Substitutions in a minibinder against a hepatic lectin-like protein

The target was a hepatic lectin-like protein from Saccostrea cucullata.

Target sequence: MENQPQELAGSCKATACEEECVGLSNGRPVCLEDRFKDECLNSLKITGGMKYCFVKKFLKWHAARDSCISMGAHLLIIETEAEQNFIQRQAFGEKWWIGGTDVNSEGTYYWEHSNSALNYTNWMKNEPNGGSRENCIEVLYLGDWNDKSCYTLTYYICEK

Starting binder sequence: MEKLLEDTYEDLRAILGGDMEKLSRIYVKLRALRDSYREQGRLSDADIDAFKALLREFGIDPDLFFQ

Co-folded model of the target and the binder:
């Protein structure tokens, strides 16, 4: 019924991308790492080999996730206190979606991109407390995590 | 208590009009209060005094946030 997306790989075969290459309809190759940098030119932060994009666009959680994916990235996963500390120094002054959610597992949060359990957490005291509604993880002004309705509009952080 | 500190930051963000230099200094003081509360179950008097002093430096009446 629907045509499979054709990989326009002609010039991509000759292109040395660090990551995935995508051919445009005009035959030009585009490396995904170039697209991520272009989308986040003024917001890109790099440390420890990780690239973070702080996107000041108000989106619901799922739309934010799709936005990160469209840039060849994913919503931020925070696995260590060191990563948390770096992020909150860069992110202070705003609230941000990150990649944790309890969708499909009421009350049990996981990192959706990696489909892995939370190990490191930085919940505000008495959080999470969102109940049975679809909830997603928001980093608050002072860096603590809150569970919030995934339908709330908030800025977001992508990483690759 | 941590929610109160979050709300305080939000209020100061509105008062200071997005002045990131001043808000950065506010963040440091509120973080110190949050850290004291988590470790000790109470706000440190020294950290409270430092935060009030910073508010006065910015021309903000500390009584807006303390009784």
């Amino acid at each position: 019924m629907e045509n499979q997306p054709q990989e326009l790989a002609g010039s991509c075969k000759a292109t040395a991308c660090e990551e995935e290459c995508v051919g445009l309809s005009n035959g030009r190759p585009v490396c995904l790492e170039d697209r991520f940098k272009d989308e986040c030119l003024n917001s890109l932060k790099i440390t420890g080999g990780m690239k973070y994009c702080f996107v000041k666009k108000f989106l619901k959680w799922h739309a934010a996730r799709d936005s990160c994916i469209s840039m060849g990235a994913h919503l931020l996963i925070i696995e260590t206190e060191a990563e948390q500390n770096f992020i909150q120094r860069q992110a202070f002054g705003e609230k941000w979606w990150i990649g944790g959610t309890d969708v499909n597992s009421e009350g049990t949060y996981y990192w959706e991109h990696s489909n892995s359990a939370l190990n490191y957490t930085n919940w505000m005291k008495n959080e999470p407390n969102g109940g049975s509604r679809e909830n997603c993880i928001e980093v608050l002004y002072l860096g603590d995590w809150n569970d919030k309705s995934c339908y709330t509009l908030t800025y977001y952080i992508c990483e690759k | 208590m941590e929610k109160l500190l979050e709300d305080t930051y939000e209020d100061l963000r509105a008062i200071l009009g997005g002045d990131m230099e001043k808000l950065s200094r506010i963040y440091v003081k509120l973080r110190a209060l949050r850290d004291s509360y988590r470790e000790q179950g109470r706000l440190s008097d020294a950290d409270i005094d430092a935060f009030k002093a910073l508010l006065r430096e910015f021309g903000i009446d500390p009584d807006l946030f303390f009784q």

All structures and changes in binding described here were predicted by a computational model, and none was measured.

The first candidate carried E10K and R34N in the binder. Glu10, on helix 1, had rested against the target's Tyr141, and Arg34, on helix 2, had formed a salt bridge with the target's Asp144. The pair ranked far lower than the starting design, which remained the working design. No reliable binding arrangement was predicted. Asparagine cannot supply the salt bridge, although the charge reversal at position 10 may also have contributed.

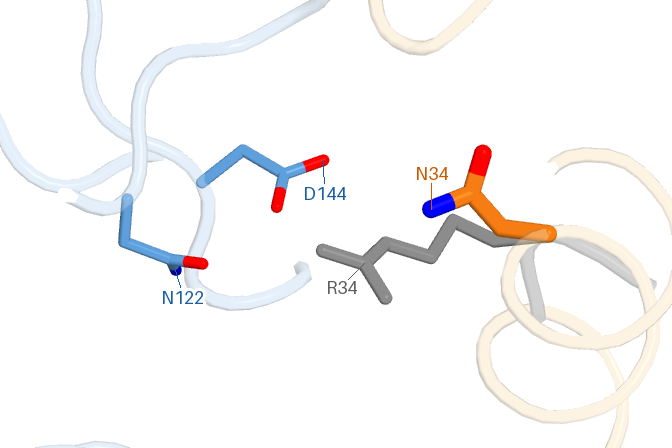
R34N is overlaid on the earlier design's pose near target Asn122 and Asp144, with the old side chain gray, the new one orange and target residues blue. The close-ups each come from a single predicted structure, whose polar contacts are dashed; a bond that most other predictions lack is treated as absent in the text.

Y9F removed the hydroxyl from a helix 1 tyrosine that lay against the target's Gly93 and Tyr141. This candidate ranked higher and became the working design. Phe9 kept those contacts and reached the target's Leu142, which the binder's Arg31 now also leaned on. A plain aromatic ring probably suited this largely nonpolar surface better.

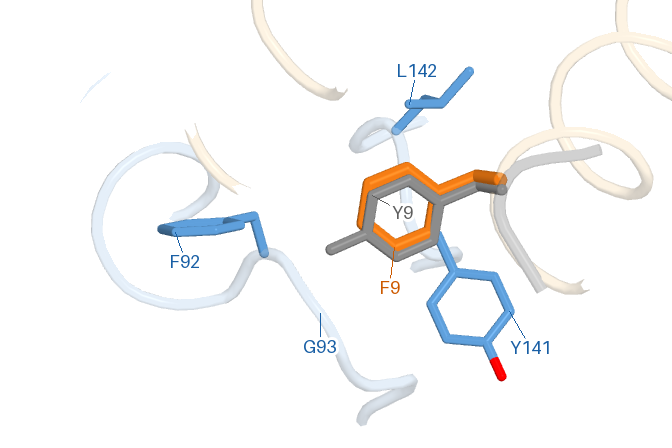
Y9F is shown with target Phe92, Gly93, Tyr141 and Leu142.

S24I and R34H altered the binder's serine beside target Phe92 and the arginine paired with target Asp144. The ranking fell steeply, and both were discarded. The model could not place this binder with confidence. Histidine, short and mostly uncharged, was probably a poor partner for the aspartate, but the isoleucine's effect was not separable.

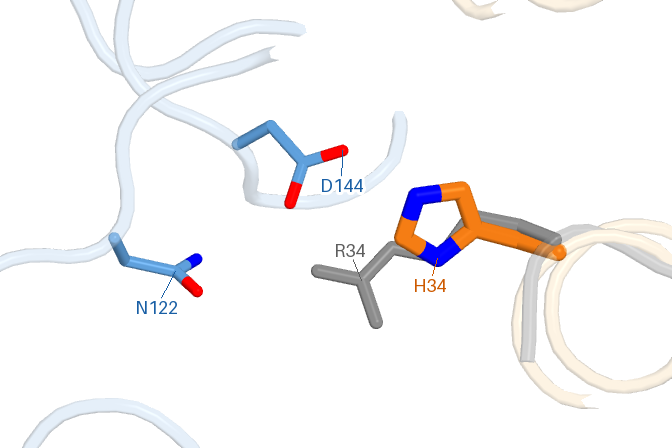
R34H is overlaid on the earlier pose near target Asn122 and Asp144.

The next candidate combined A14E and S24F. The binder's Ala14 had no consistent target contact, while Ser24 touched the target's Phe92. It ranked higher, and both substitutions were kept. Phe24 lay against Phe92, Glu14 stayed clear of the target, and the binder's Glu6 renewed a contact with target Met124. Contact between the two aromatic rings was the likelier source of the gain, though it was not tested alone.

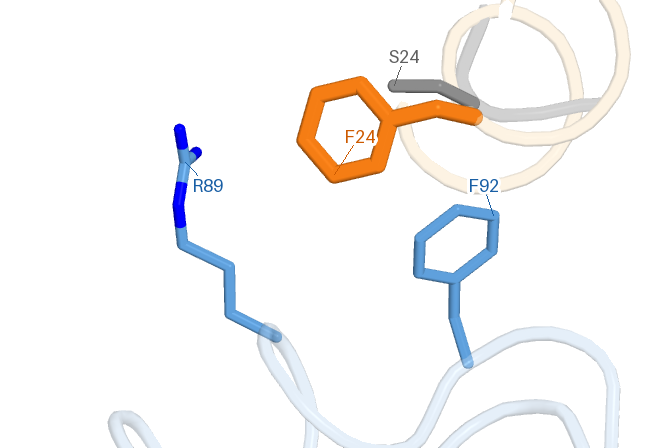
S24F is shown with target Arg89 and Phe92.

F9E and R34K replaced the ring that met the target's Gly93, Tyr141 and Leu142 and the arginine bridging to its Asp144. This candidate ranked far below the working design and had no dependable predicted complex. Lysine preserved the positive charge, so a carboxylate forced against a nonpolar surface at position 9 was the more obvious suspect.

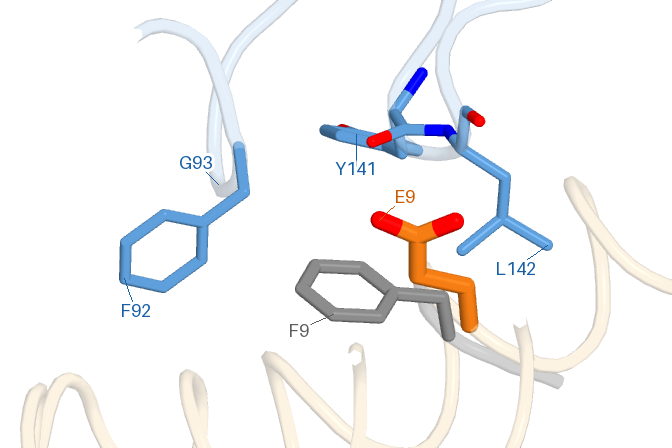
F9E is overlaid on the earlier pose near target Phe92, Gly93, Tyr141 and Leu142.

E10Q and R13Q neutralized two helix 1 residues, both in contact with the target's Tyr141. Arg13 also made a hydrogen bond to the backbone of target Gly93 and a salt bridge with target Glu94. The result ranked lower and was not kept. Gln10 still met Tyr141, but Gln13 retained only the backbone bond, suggesting that the lost salt bridge or ring contact mattered.

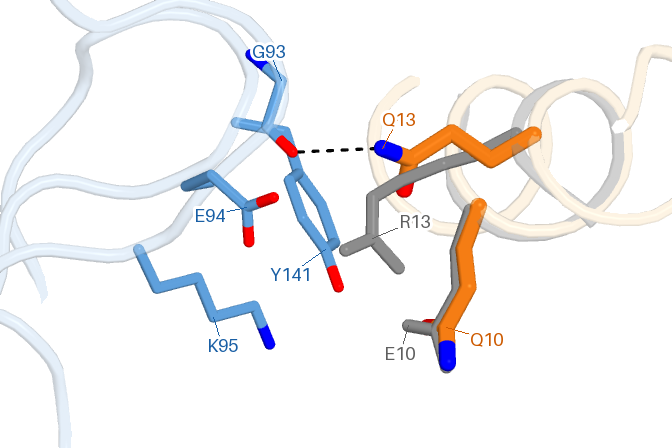
R13Q and E10Q are shown with target Gly93, Glu94, Lys95 and Tyr141.

F9N was then paired with R31K. The binder's Phe9 sat against the target's Gly93, Tyr141 and Leu142, and Arg31 both touched Leu142 and hydrogen-bonded to its backbone. A much lower ranking ruled the pair out, and the binder's placement was uncertain. Small, polar asparagine probably could not cover the ring's footprint, and lysine may have reproduced the backbone bond poorly.

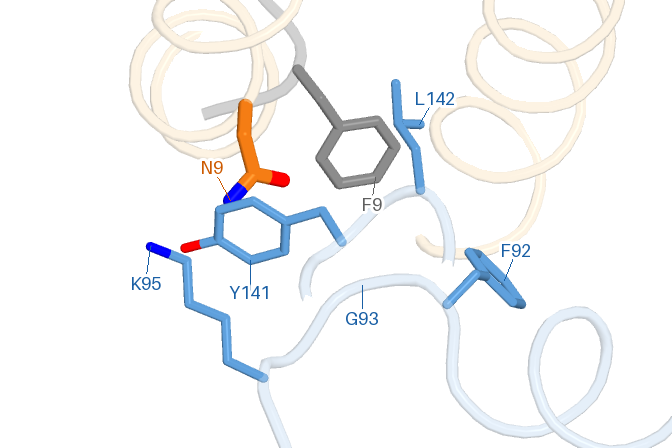
F9N is overlaid on the earlier pose near target Phe92, Gly93, Tyr141 and Leu142.

In another candidate, E2G accompanied D63A. The binder's Glu2 touched target Met124 and hydrogen-bonded to the backbone of target Lys125, with its charge close to target Asp144; Asp63, in a binder loop, had no regular target contact. The candidate ranked higher and replaced the working design. Gly2 only grazed Met124, and Ala63 remained off the interface. Relief of repulsion from Asp144 may have outweighed the lost contacts, though D63A could have contributed.

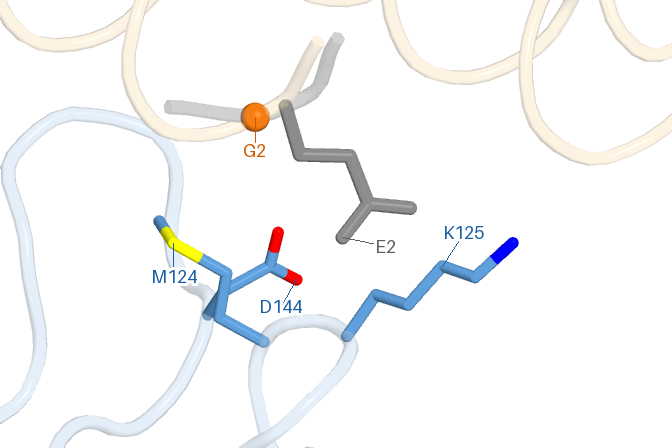
E2G is shown with target Met124, Lys125 and Asp144.

G2E, F9Y and F24S restored three starting residues. In the working design, Gly2 brushed the target's Met124, Phe9 met its Gly93 and Tyr141, and Phe24 met its Phe92. Together they ranked far lower and were rejected. Glu2 regained its contacts and its closeness to target Asp144, Tyr9 and Ser24 kept the same neighbors, and the binder's Arg13 lost a hydrogen bond to Tyr141. This supported the three earlier substitutions as a group, without ranking them individually.

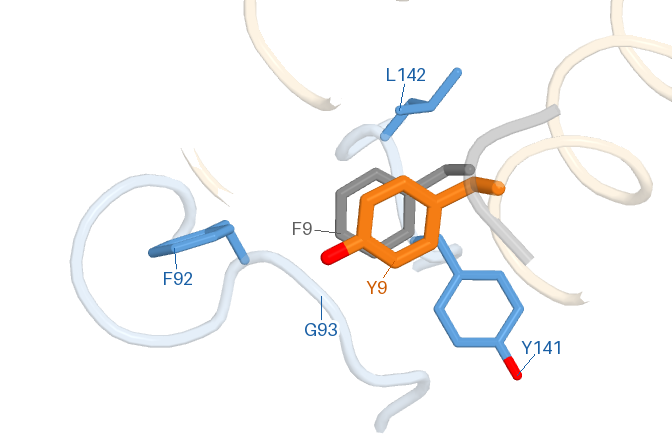
F9Y is shown with target Phe92, Gly93, Tyr141 and Leu142.

E6R and E10Y changed two binder glutamates. Glu6 nestled among the target's Met124, Leu140, Tyr141 and Leu142, hydrogen-bonding to the backbone of the last two, while Glu10 touched Tyr141. The candidate ranked far lower, with no trustworthy docked structure, and was dropped. Arginine probably could not replace a carboxylate that accepted backbone hydrogen bonds, and tyrosine may have added crowding.

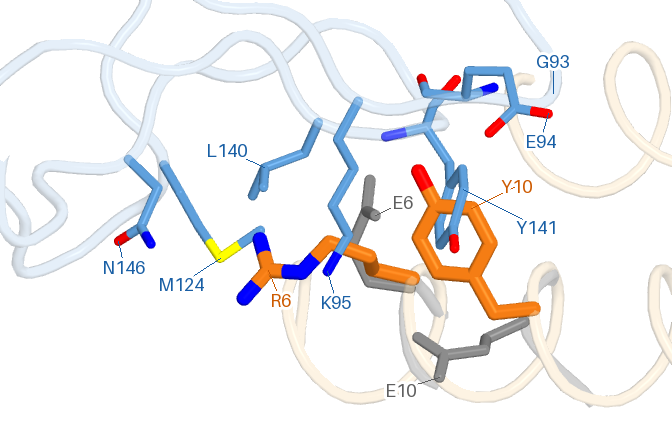
E6R and E10Y are overlaid on the earlier pose near target Lys95, Met124, Leu140 and Tyr141.

L5I, R13Y and R34E came next. The binder's Leu5 skimmed target Leu142, Arg13 engaged target Gly93, Glu94 and Tyr141, and Arg34 paired with target Asp144. These ranked far beneath the working design, and the model settled on no clear arrangement. Removing both salt bridges and setting a negative charge opposite Asp144 offered a plausible explanation.

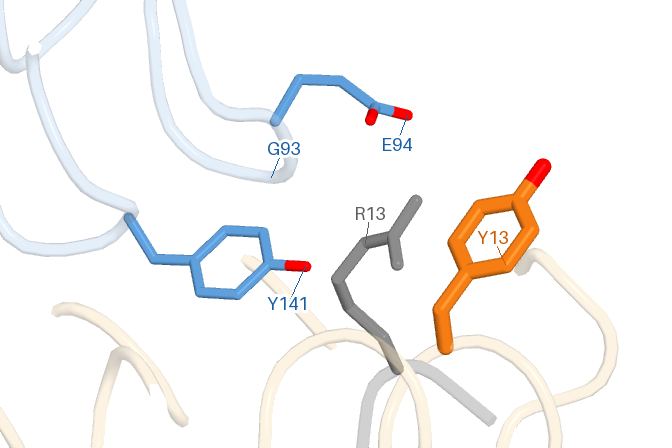
R13Y is overlaid on the earlier pose near target Gly93, Glu94 and Tyr141.

M20Y and L23V altered helix 2 beside the target's Phe92, which Met20 contacted firmly and Leu23 only lightly. The ranking dropped sharply, and neither was retained. No credible complex emerged. A rigid tyrosine may have fitted less well than flexible methionine, or the shorter, branched valine may have weakened the helix.

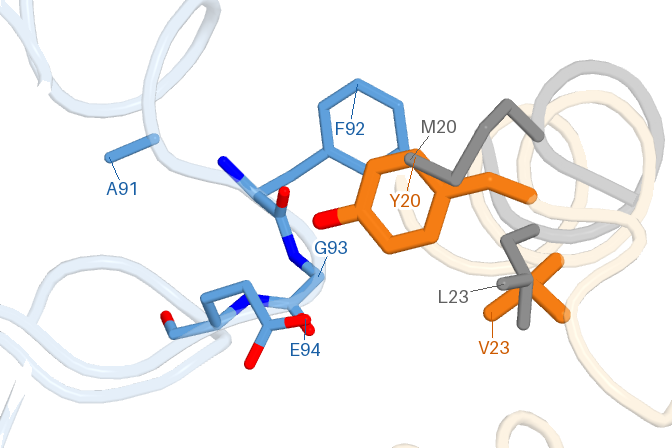
M20Y and L23V are overlaid on the earlier pose near target Ala91, Phe92, Gly93 and Glu94.

R13K was combined with Y37W. The binder's Arg13 contacted target Gly93, Glu94 and Tyr141, whereas Tyr37 had no persistent partner on the target. This pair ranked higher and was carried forward. Lys13 kept the Gly93 backbone bond and the Glu94 salt bridge but left Tyr141, and Trp37 just reached target Lys125. The contacts did not clearly explain the gain, but suggested that charge mattered more at position 13 than touching Tyr141.

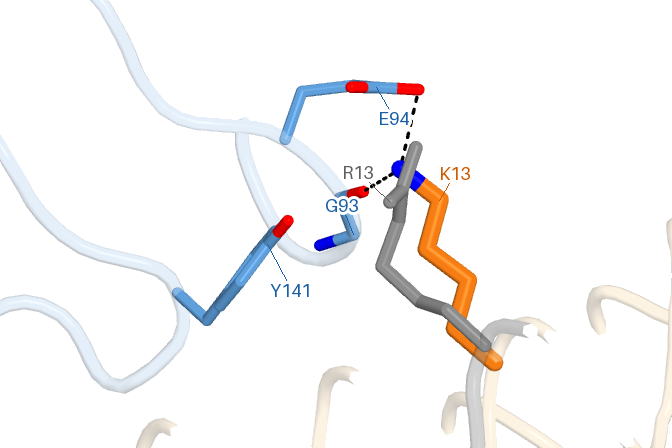
R13K is shown with target Gly93, Glu94 and Tyr141.

G41N, F58L and F65Y were introduced together. Gly41, in a binder loop, had faint contact with the target's Lys125, and neither phenylalanine consistently touched the target. Ranking higher, this candidate became the working design. Asn41 hydrogen-bonded to Lys125, while Leu58 and Tyr65 stayed away from the interface. Elsewhere in the binder, Trp37 gained a backbone hydrogen bond to Lys125, Glu10 a salt bridge with target Lys95, and Leu23 closer contact with target Phe92. Asn41 offered the most direct explanation, but indirect effects of the other two remained possible.

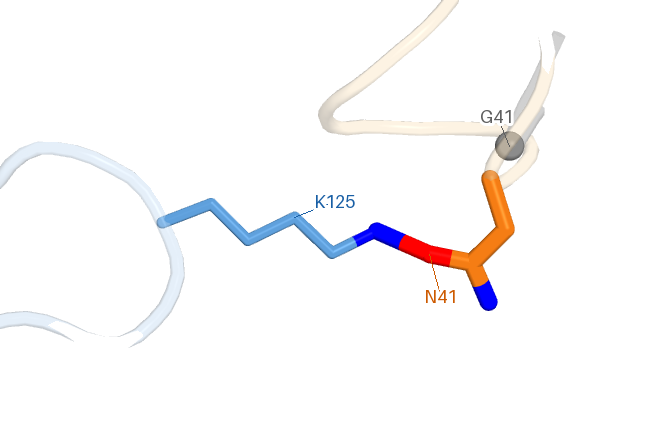
G41N is shown with target Lys125.

Y27D and R34K changed a binder tyrosine spanning the target's Phe92 and Leu142 and the arginine paired with its Asp144. The candidate ranked far lower and was set aside. Lys34 kept the salt bridge and touched Leu142, but Asp27 met only Phe92, and Trp37 lost its backbone bond to target Lys125. New hydrogen bonds from the binder's Arg31 and Arg38 did not compensate. Exchanging a ring for a charge between two hydrophobic residues was the likelier cause.

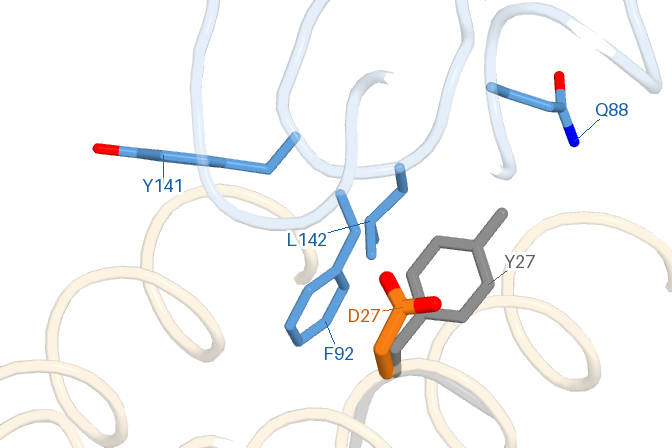
Y27D is shown with target Gln88, Phe92, Tyr141 and Leu142.

L30K and R31T replaced two binder residues lying against the target's Leu142, with Arg31 also bonded to its backbone. They too ranked far lower and were discarded, the predicted placement being unreliable. Lysine probably brought charge into a hydrophobic contact, and threonine was likely too short to reach the backbone.

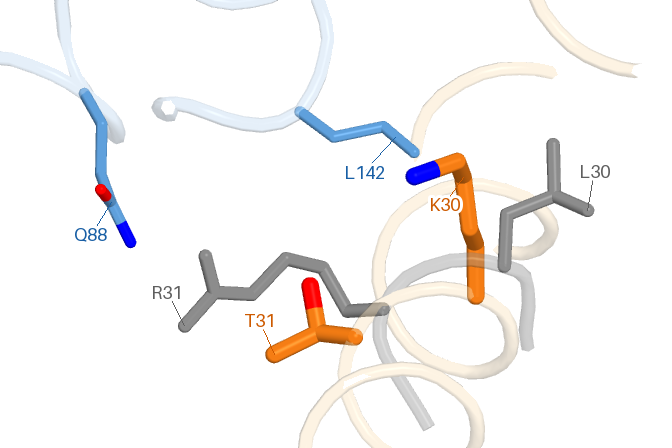
R31T and L30K are overlaid on the earlier pose near target Gln88 and Leu142.

E10M was tested alone. By then, the binder's Glu10 formed a salt bridge with target Lys95 and both touched and hydrogen-bonded to target Tyr141. The ranking was essentially unchanged, and Glu10 stayed. Met10 kept only the nonpolar contact with Tyr141, while the binder's Arg38 gained a hydrogen bond to target Asn122. The glutamate's polar interactions therefore seemed dispensable.

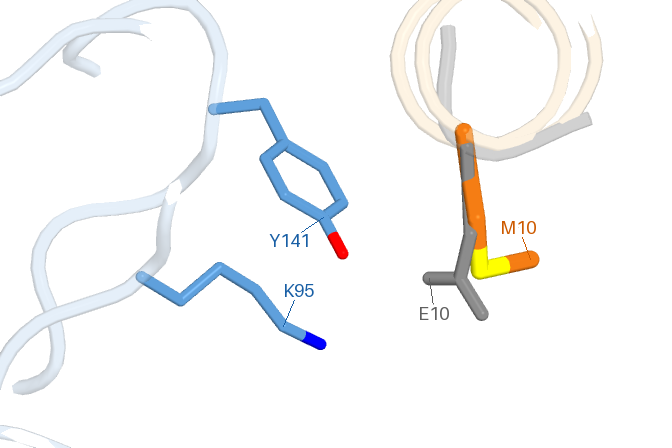
E10M is shown with target Lys95 and Tyr141.

G2M and L5W enlarged two binder residues that only grazed the target, at Met124 and Leu142 respectively. This candidate ranked much lower and was not adopted. Met2 lay against target Met124 and Lys125, Trp5 still hardly reached Leu142, and Arg38 bonded to target Asn122. However, the binder's Glu10 lost its hydrogen bond to target Tyr141, and Leu23 and Trp37 drew back from target Phe92 and Lys125. The added bulk may have shifted the whole binder.

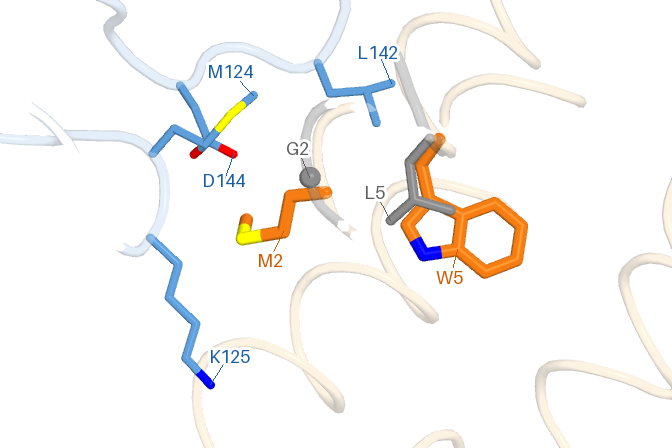
G2M and L5W are shown with target Met124, Lys125, Leu142 and Asp144.

W37D replaced the binder tryptophan that rested on the target's Lys125 and shared a backbone hydrogen bond with it. It ranked about level with the working design, so Trp37 was retained. Asp37 formed a salt bridge with Lys125, while the binder's Arg38 lost a backbone bond to that residue. One way of engaging the lysine apparently offset the other.

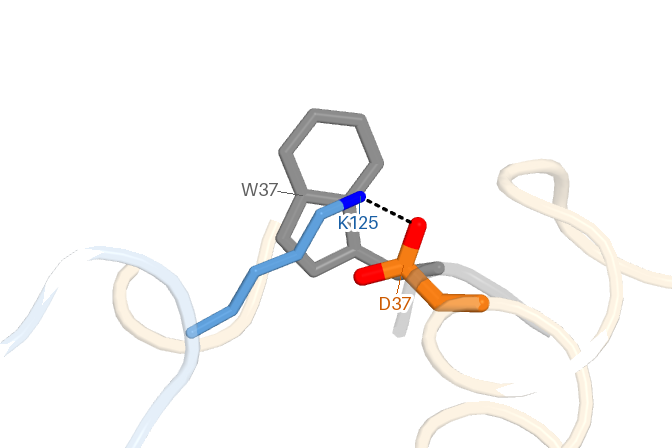
W37D is shown with target Lys125.

The best design carried E2G, Y9F, R13K, A14E, S24F, Y37W, G41N, F58L, D63A and F65Y. It ranked far higher than the starting design, and its interface was predicted with confidence.

Final binder sequence: MGKLLEDTFEDLKEILGGDMEKLFRIYVKLRALRDSWREQNRLSDADIDAFKALLRELGIDPALYFQ

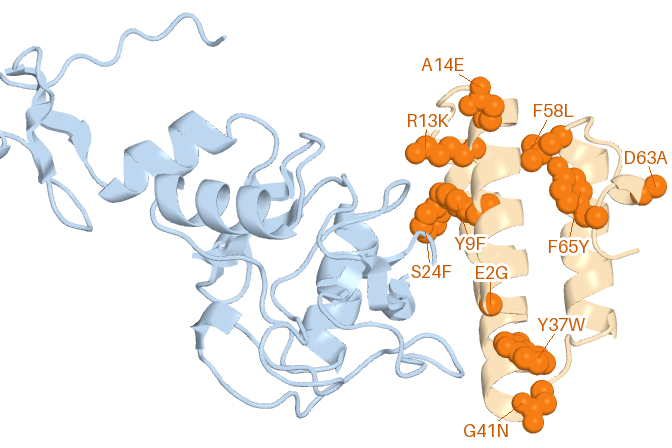
The final complex is shown with the target pale blue, the binder pale orange and side chains differing from the start as orange spheres.

The predictions favored hydrophobic coverage of the target's Phe92, Tyr141 and Leu142, supplied by the binder's Phe9, Phe24 and Tyr27 together with Met20, Leu23 and Leu30. Around this patch, they favored binder Glu6 and Arg31 bonding to the target backbone at Tyr141 and Leu142, a positive residue at position 13 facing target Glu94, and arginines at 34 and 38 facing target Asp144. Every candidate that replaced Arg34 ranked far lower, though each carried other substitutions, and Arg38 was never varied. Near the target's Lys125, the preferred design had a hydrogen-bonding asparagine at binder position 41.

Binder position 10 tolerated glutamate or methionine, and position 37 tryptophan or aspartate. The predictions argued against polar or charged side chains at binder positions 9, 27 and 30, negative charge near the target's Asp144, and added bulk at binder positions 2 and 5, although most of this evidence came from substitutions made in combination.